Interviewer: The target is mouse interleukin-1 alpha, with this sequence: SAPYTYQSDLRYKLMKLVRQKFVMNDSLNQTIYQDVDKHYLSTTWLNDLQQEVKFDMYAYSSGGDDSKYPVTLKISDSQLFVSAQGEDQPVLLKELPETPKLITGSETDLIFFWKSINSKNYFTSAAYPELFIATKEQSRVHLARGLPSMTDFQIS

The starting minibinder is: MKRYVLSKEDMEILKNASEEESSPTIKVMRDFLNMLDQPSPGDIVAEFDDEEEYEEFVRFLEKKKKQ

This is the structural model for those sequences.
Amino acid sequence: SAPYTYQSDLRYKLMKLVRQKFVMNDSLNQTIYQDVDKHYLSTTWLNDLQQEVKFDMYAYSSGGDDSKYPVTLKISDSQLFVSAQGEDQPVLLKELPETPKLITGSETDLIFFWKSINSKNYFTSAAYPELFIATKEQSRVHLARGLPSMTDFQIS
Amino acid sequence: MKRYVLSKEDMEILKNASEEESSPTIKVMRDFLNMLDQPSPGDIVAEFDDEEEYEEFVRFLEKKKKQ
């Protein structure tokens, strides 16, 4: 078969640029807020925007793959990073002492590949390559392959 | 840590940096910036934990603004 790369063998080095304090809205016109269980993220309708979460996106480099843009996602003004947990599992907010300068191995759950196509933004998991950060109607943010979960976001 | 908030002009300078003048860091910055869909001033920050790198970055941008 084609050459393969084990996700745990890649090294993701923190780069200098950060996109800060942005909101993610899904294609169901929902925004993301921190759940009552503060380890999780949930969605609600845009008309209820009082408690939406802002994110910071940190750029990383793997040293070779030009078609992918590795990032971590953090809740602004916090040390809570979005972590992939598996298919149909809610993402987990992990508290870290600082933004990781190097991500390898078991920490690859923090890496997402950001892609922007026609003003739609997608985040695939490095730890779970076929899975996207995804949403359903008024549910927790999770990982999914696609429909019935929505995988495209507007960022602003 | 030093933080530099990119202006519209700064972003254009970085997006158009030549291969000849671009360090690996500048090339990654260029690629990242070229993926963004219409970022507003203030959306993008450059962060440095080394003061010499910060000063070199600022000097690079200032030099380009004078050309």

Designer: Every structure and binding outcome here comes from prediction, and none from measurement.

Interviewer: With that binder as the template, what does isoleucine in place of Leu14 do?

Designer: It is predicted to be harmless, with no gain, so the template stays. Neither side chain makes steady contact with the target from this spot in the first helix, though binder Asp31 now rests against target Tyr69.

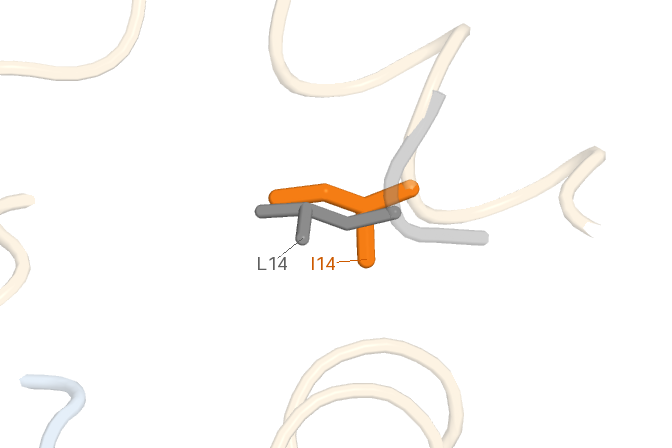
Isoleucine (orange) in place of Leu14 (gray), with no target residue, otherwise blue, near enough to draw. Here and below, any dashes link polar atoms that lie close in one sampled model; the text counts only contacts that most of the models share.

Interviewer: How about tyrosine in place of Thr25, phenylalanine in place of Met35 and tyrosine in place of Val45?

Designer: That design ranks lower. In the second helix, Thr25 sits against target Lys16, which tyrosine only grazes. The other two rings keep the old contacts and add to them, but binder Arg3 loses its hydrogen bond to target Gln20. No single change can take the blame.

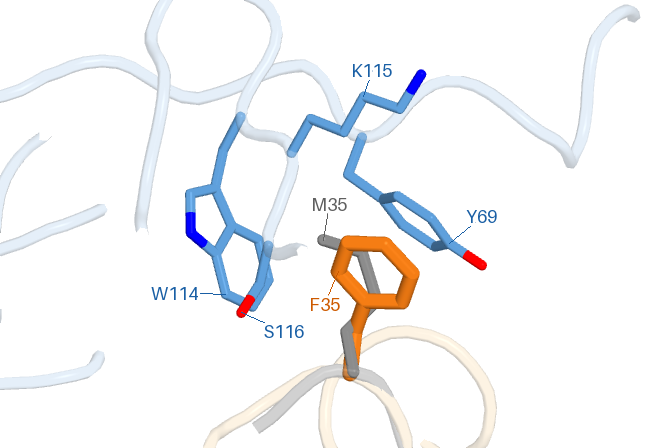
Phenylalanine in place of Met35, beside target Tyr69, Trp114, Lys115 and Ser116.

Interviewer: And aspartate in place of Met35, alone?

Designer: It is predicted to be harmful. Methionine lies against target Tyr69, Trp114 and Lys115, while aspartate keeps only Tyr69, adding a backbone hydrogen bond there. Binder Phe32 also loses target Met57 and Trp114. A short, charged side chain probably covers this aromatic patch poorly.

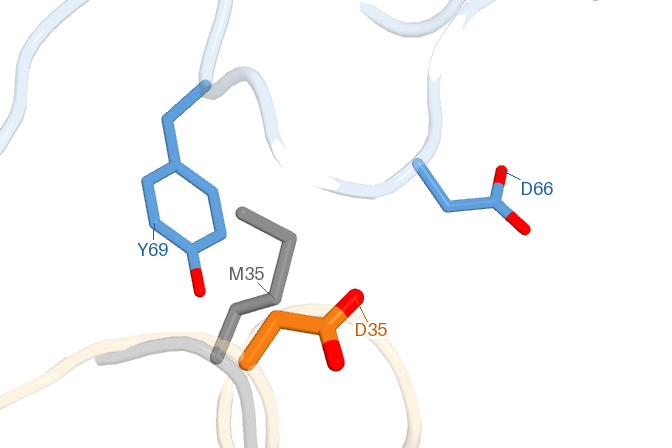
Aspartate in place of Met35 near target Asp66 and Tyr69, with the old binder overlaid on the new pose.

Interviewer: What about phenylalanine in place of Met35, glutamate in place of Asp43 and aspartate in place of Glu51?

Designer: The design comes out behind in the prediction. Glu43 gains a salt bridge to target Arg19, but Phe35 lacks methionine's contact with target Lys115. Position 51, in the third helix, has no steady target contact either way. The three effects can't be separated.

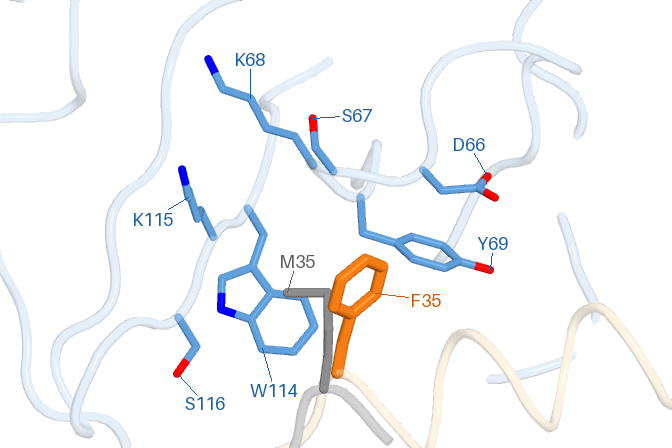
Phenylalanine in place of Met35, with target residues including Tyr69, Trp114 and Lys115.

Interviewer: What happens with valine in place of Ile44?

Designer: It ranks higher and becomes the template. On the binder's second strand, isoleucine touches target Leu17 and Arg19. Valine keeps only Leu17, while neighbouring binder Asp43 gains a salt bridge to Arg19. The smaller side chain may give that arginine room to pair.

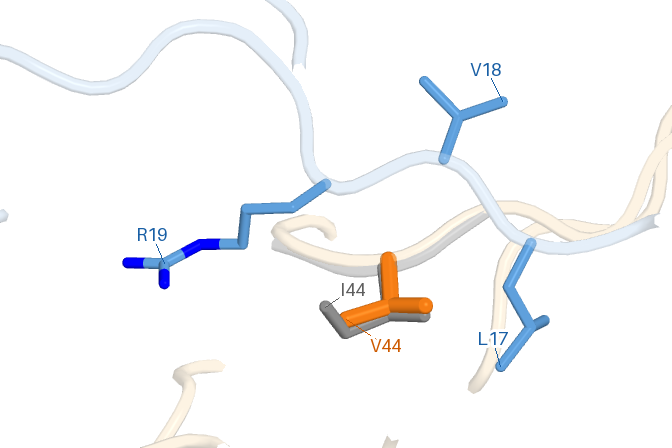
Valine in place of Ile44, beside target Leu17, Val18 and Arg19.

Interviewer: And lysine in place of the binder's Glu20?

Designer: It ranks far lower, and the binder can't be placed reliably on the target. This loop glutamate has no steady target contact, so contacts don't explain the result. Reversing its charge might disturb the binder itself.

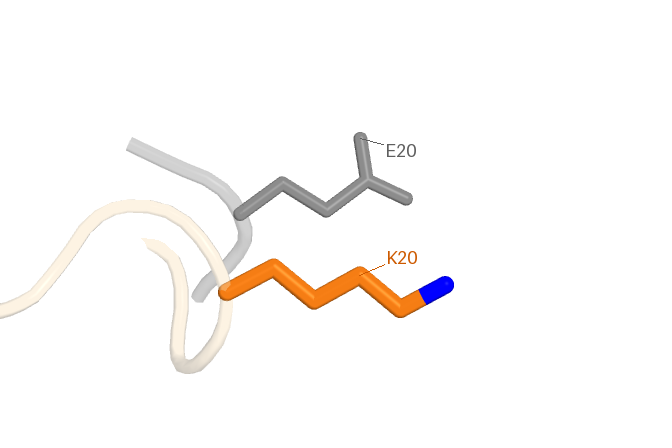
Lysine in place of Glu20, with no target residue close enough to show.

Interviewer: Take glutamine in place of Thr25, isoleucine in place of Met35 and tryptophan in place of Glu47.

Designer: That comes out far behind in the prediction, with no dependable binding arrangement. All three original residues meet the target: Thr25 at Lys16, Met35 at the aromatic patch, and Glu47 at Val18 and the backbone of Lys16. Which change matters most is unclear.

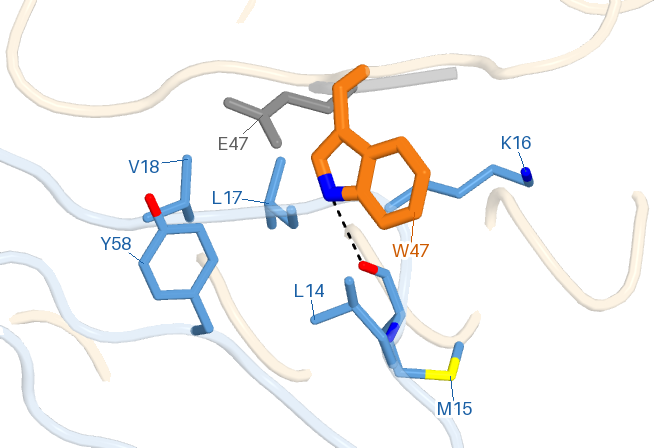
Tryptophan in place of Glu47, with target residues including Lys16, Val18 and Tyr58.

Interviewer: What does glutamate in place of Asp43 do by itself?

Designer: It probably ranks lower, so aspartate stays. Both loop residues form a salt bridge with target Arg19 and pair with the backbone of target Gln20. The contacts don't explain a drop, though a longer, more flexible side chain may cost more to hold still.

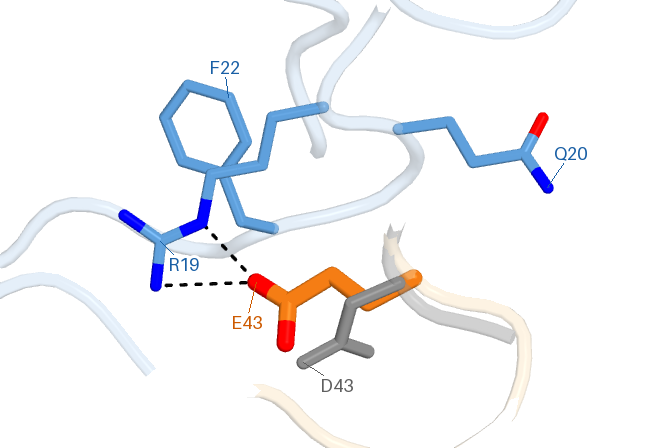
Glutamate in place of Asp43, near target Arg19, Gln20 and Phe22.

Interviewer: How about asparagine in place of Met35, leucine in place of Gly42 and aspartate in place of Glu51?

Designer: Together they are predicted to be very harmful, leaving no trustworthy model of the complex. In the template, Gly42 makes a backbone hydrogen bond to target Gln20, and leucine may not suit that loop's shape. Losing methionine's cover of the aromatic patch could also contribute.

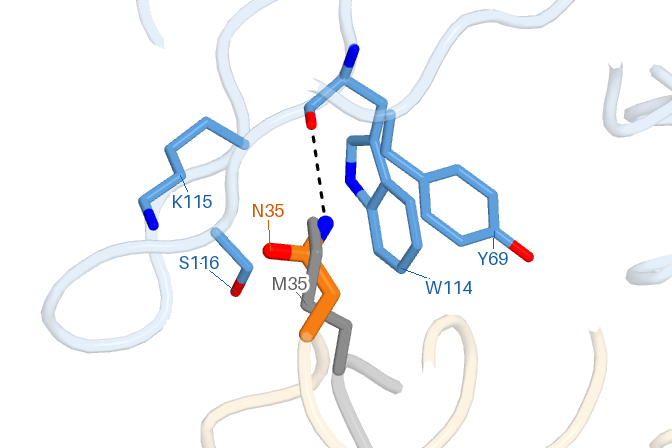
Asparagine in place of Met35, with target Tyr69, Trp114, Lys115 and Ser116.

Interviewer: And aspartate in place of Gln38, isoleucine in place of Val44 and aspartate in place of Glu51?

Designer: The design ranks about level, and the template stays. Isoleucine regains contact with target Arg19 while binder Asp43 loses its salt bridge there, reversing the earlier trade. Positions 38 and 51 have no lasting target contact before or after.

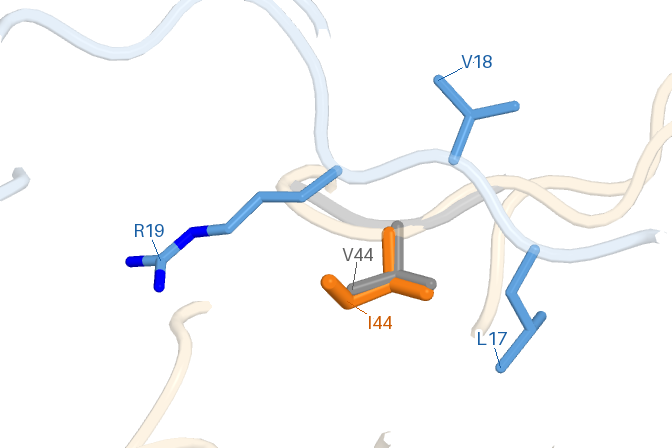
Isoleucine in place of Val44, beside target Leu17, Val18 and Arg19.

Interviewer: What about lysine in place of Met11, isoleucine in place of Thr25 and isoleucine in place of Val44?

Designer: That ranks far lower. Ile25 still meets target Lys16, but Ile44 touches target Arg19 instead of Leu17, and binder Phe32 and Met35 both lose target Trp114. Position 11 lies off the interface, where a new charge might unsettle the fold, though that change isn't isolated.

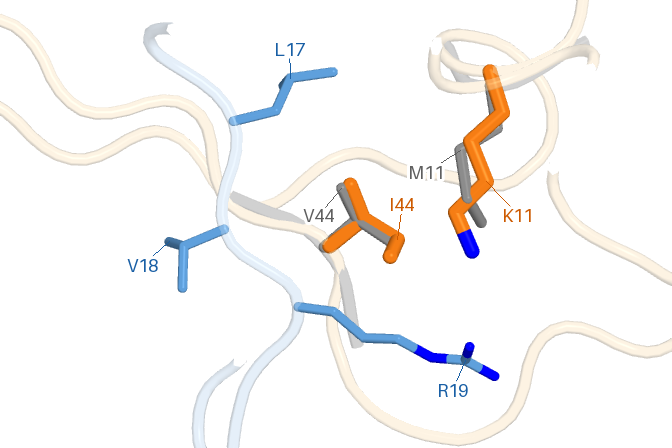
Isoleucine in place of Val44 and lysine in place of Met11, with target Leu17, Val18 and Arg19.

Interviewer: Take methionine in place of Leu36, isoleucine in place of Val44 and tyrosine in place of Phe60.

Designer: This comes out ahead in the prediction, and all three enter the template. Met36, in a loop, touches target Arg19 and Trp114 as leucine does. Ile44 again trades the neighbouring salt bridge for its own Arg19 contact, and binder Tyr60 stays off the interface. Binder Phe32 gains target Tyr69, which may reflect a snugger fit, but the credit belongs to the combination.

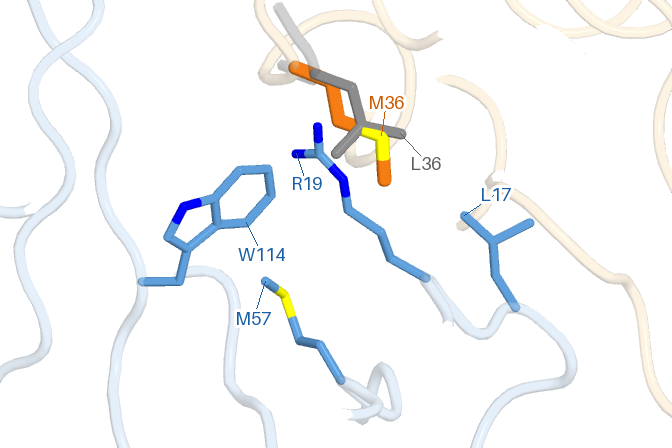
Methionine in place of Leu36, among target Leu17, Arg19, Met57 and Trp114.

Interviewer: How about phenylalanine in place of Val28, asparagine in place of Met35 and isoleucine in place of Met36?

Designer: The set is predicted to be harmless, but isn't carried forward. Phe28 reaches beyond target Met15 to Ala59, Tyr60 and Ser61. Meanwhile Asn35 gives up target Lys115 and Ser116, and Ile36 gives up target Arg19. Gains and losses may cancel.

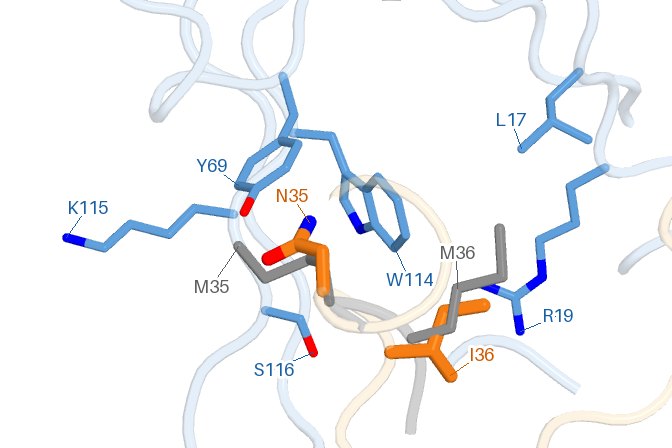
Asparagine in place of Met35 and isoleucine in place of Met36, with target residues including Arg19, Tyr69 and Trp114.

Interviewer: And tyrosine in place of each of Leu6, Phe32 and Glu47?

Designer: The design ranks far lower, and the binder shifts. Phe32 nestles among target Leu17, Ala59, Tyr69, Pro70, Val71 and Trp114. Tyr32 loses Leu17 and hydrogen-bonds to the target backbone at Tyr60 and Pro70. Tyr47 spreads along target Leu17 to Gln20, Tyr6 makes no steady contact, and binder Met29 loses target Lys16 and Leu17. The new contacts seem to come at the expense of the original fit.

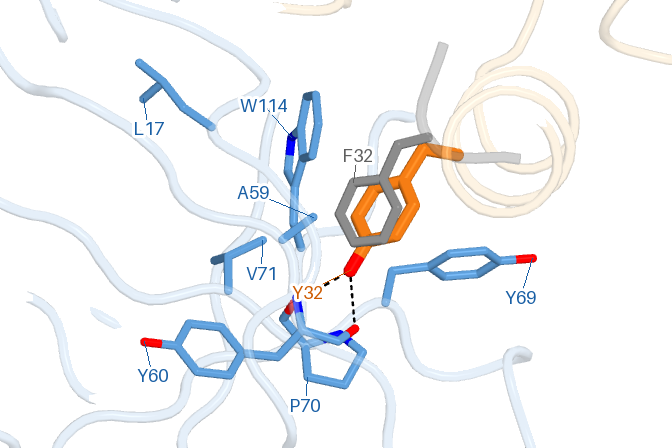
Tyrosine in place of Phe32, with target residues including Leu17, Tyr60, Pro70 and Trp114.

Interviewer: What about isoleucine in place of Leu14, aspartate in place of Glu19 and glutamate in place of Pro41?

Designer: That ranks higher and becomes the template. None of these binder positions holds a steady target contact before or after, so contacts don't account for the gain. Ile14 alone is neutral in the starting binder, which hints at the two loop changes or the combination.

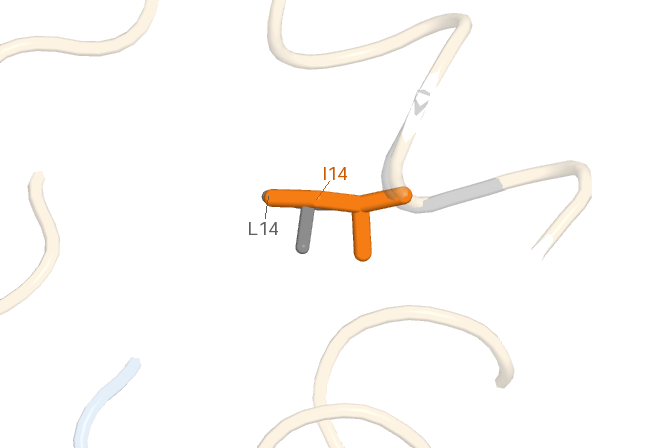
Isoleucine in place of Leu14, with no target residue within drawing range.

Interviewer: Take glutamate in place of Asp31, isoleucine in place of Asp43 and valine in place of Glu47.

Designer: It comes out far behind in the prediction. Asp31 only brushes target Tyr69, whereas Glu31 approaches target Asp66, where like charges may repel. Positions 43 and 47 keep their backbone pairing, but Val47 loses target Val18, and binder Phe32 loses target Pro70 and Val71. Any of these could contribute.

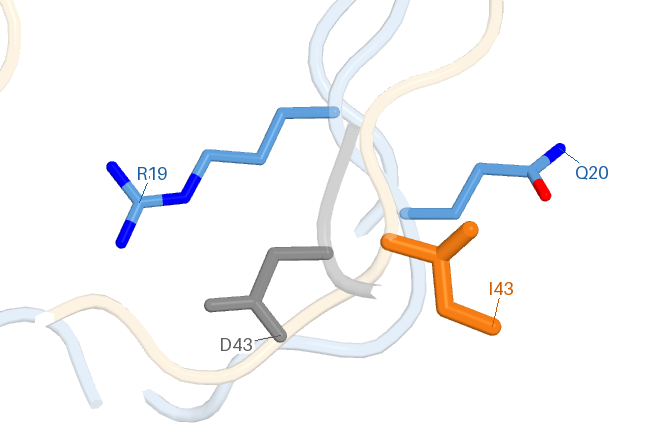
Isoleucine in place of Asp43, beside target Arg19 and Gln20.

Interviewer: What does glutamine in place of Ala46 do?

Designer: It is predicted to be very harmful. From the second strand, alanine hardly reaches target Lys16. Glutamine presses against both Lys16 and Leu17, but binder Thr25 loses the former and Met29 the latter. The larger side chain probably crowds out the second helix.

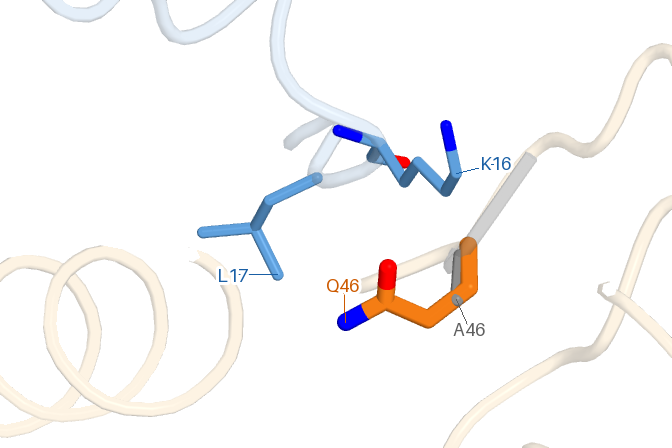
Glutamine in place of Ala46, next to target Lys16 and Leu17.

Interviewer: And leucine in place of Phe32, threonine in place of Gly42 and tryptophan in place of Glu47?

Designer: The design ranks far lower, with no convincing placement on the target. Leucine may underfill the hydrophobic site that Phe32 occupies. However, other designs that replace Gly42 or carry Trp47 also can't be placed, so the cause stays open.

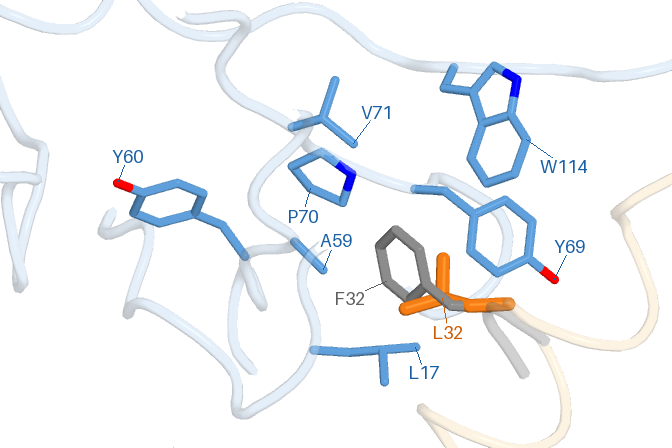
Leucine in place of Phe32, with target residues including Leu17, Ala59, Val71 and Trp114.

Interviewer: Which design is best overall?

Designer: The current template, which ranks far higher than the start and has a confidently predicted interface. It carries Ile14, Asp19, Met36, Glu41 and Tyr60, with position 44 back to isoleucine. Its sequence is: MKRYVLSKEDMEIIKNASDEESSPTIKVMRDFLNMMDQPSEGDIVAEFDDEEEYEEFVRYLEKKKKQ

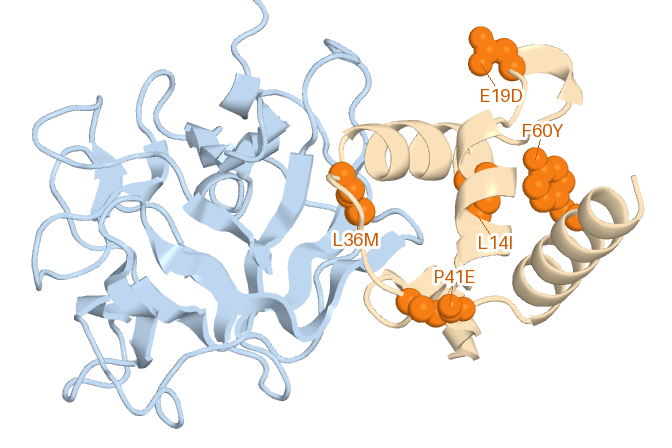
The final complex, with the target pale blue, the binder pale orange and side chains that differ from the start as orange spheres.

Interviewer: So what does this target want from a binder?

Designer: The predictions favor a strand paired along target Lys16 to Gln20, through backbone hydrogen bonds from binder positions 42, 43, 45 and 47. They favor isoleucine or valine at 44 and a small residue at 46. Gly42 and Glu47 look worth keeping, though they change only alongside other positions.

They also favor hydrophobic side chains in and just after the second helix: Met29 on target Lys16 and Leu17, Phe32 between target Leu17, Val71 and Trp114, and methionines at 35 and 36 around that tryptophan. At the edges, the best design keeps hydrogen bonds from Arg3 and Asp37 to target Gln20 and Ser119, and salt bridges from Asp49 and Glu53 to target Lys101 and Lys16.

Single changes argue against aspartate at binder position 35, glutamine at 46, lysine at 20 and probably glutamate at 43. Combined changes suggest caution about replacing Phe32 or bringing an acid close to target Asp66. Extra contacts tend not to help in these predictions when the second helix loses its own.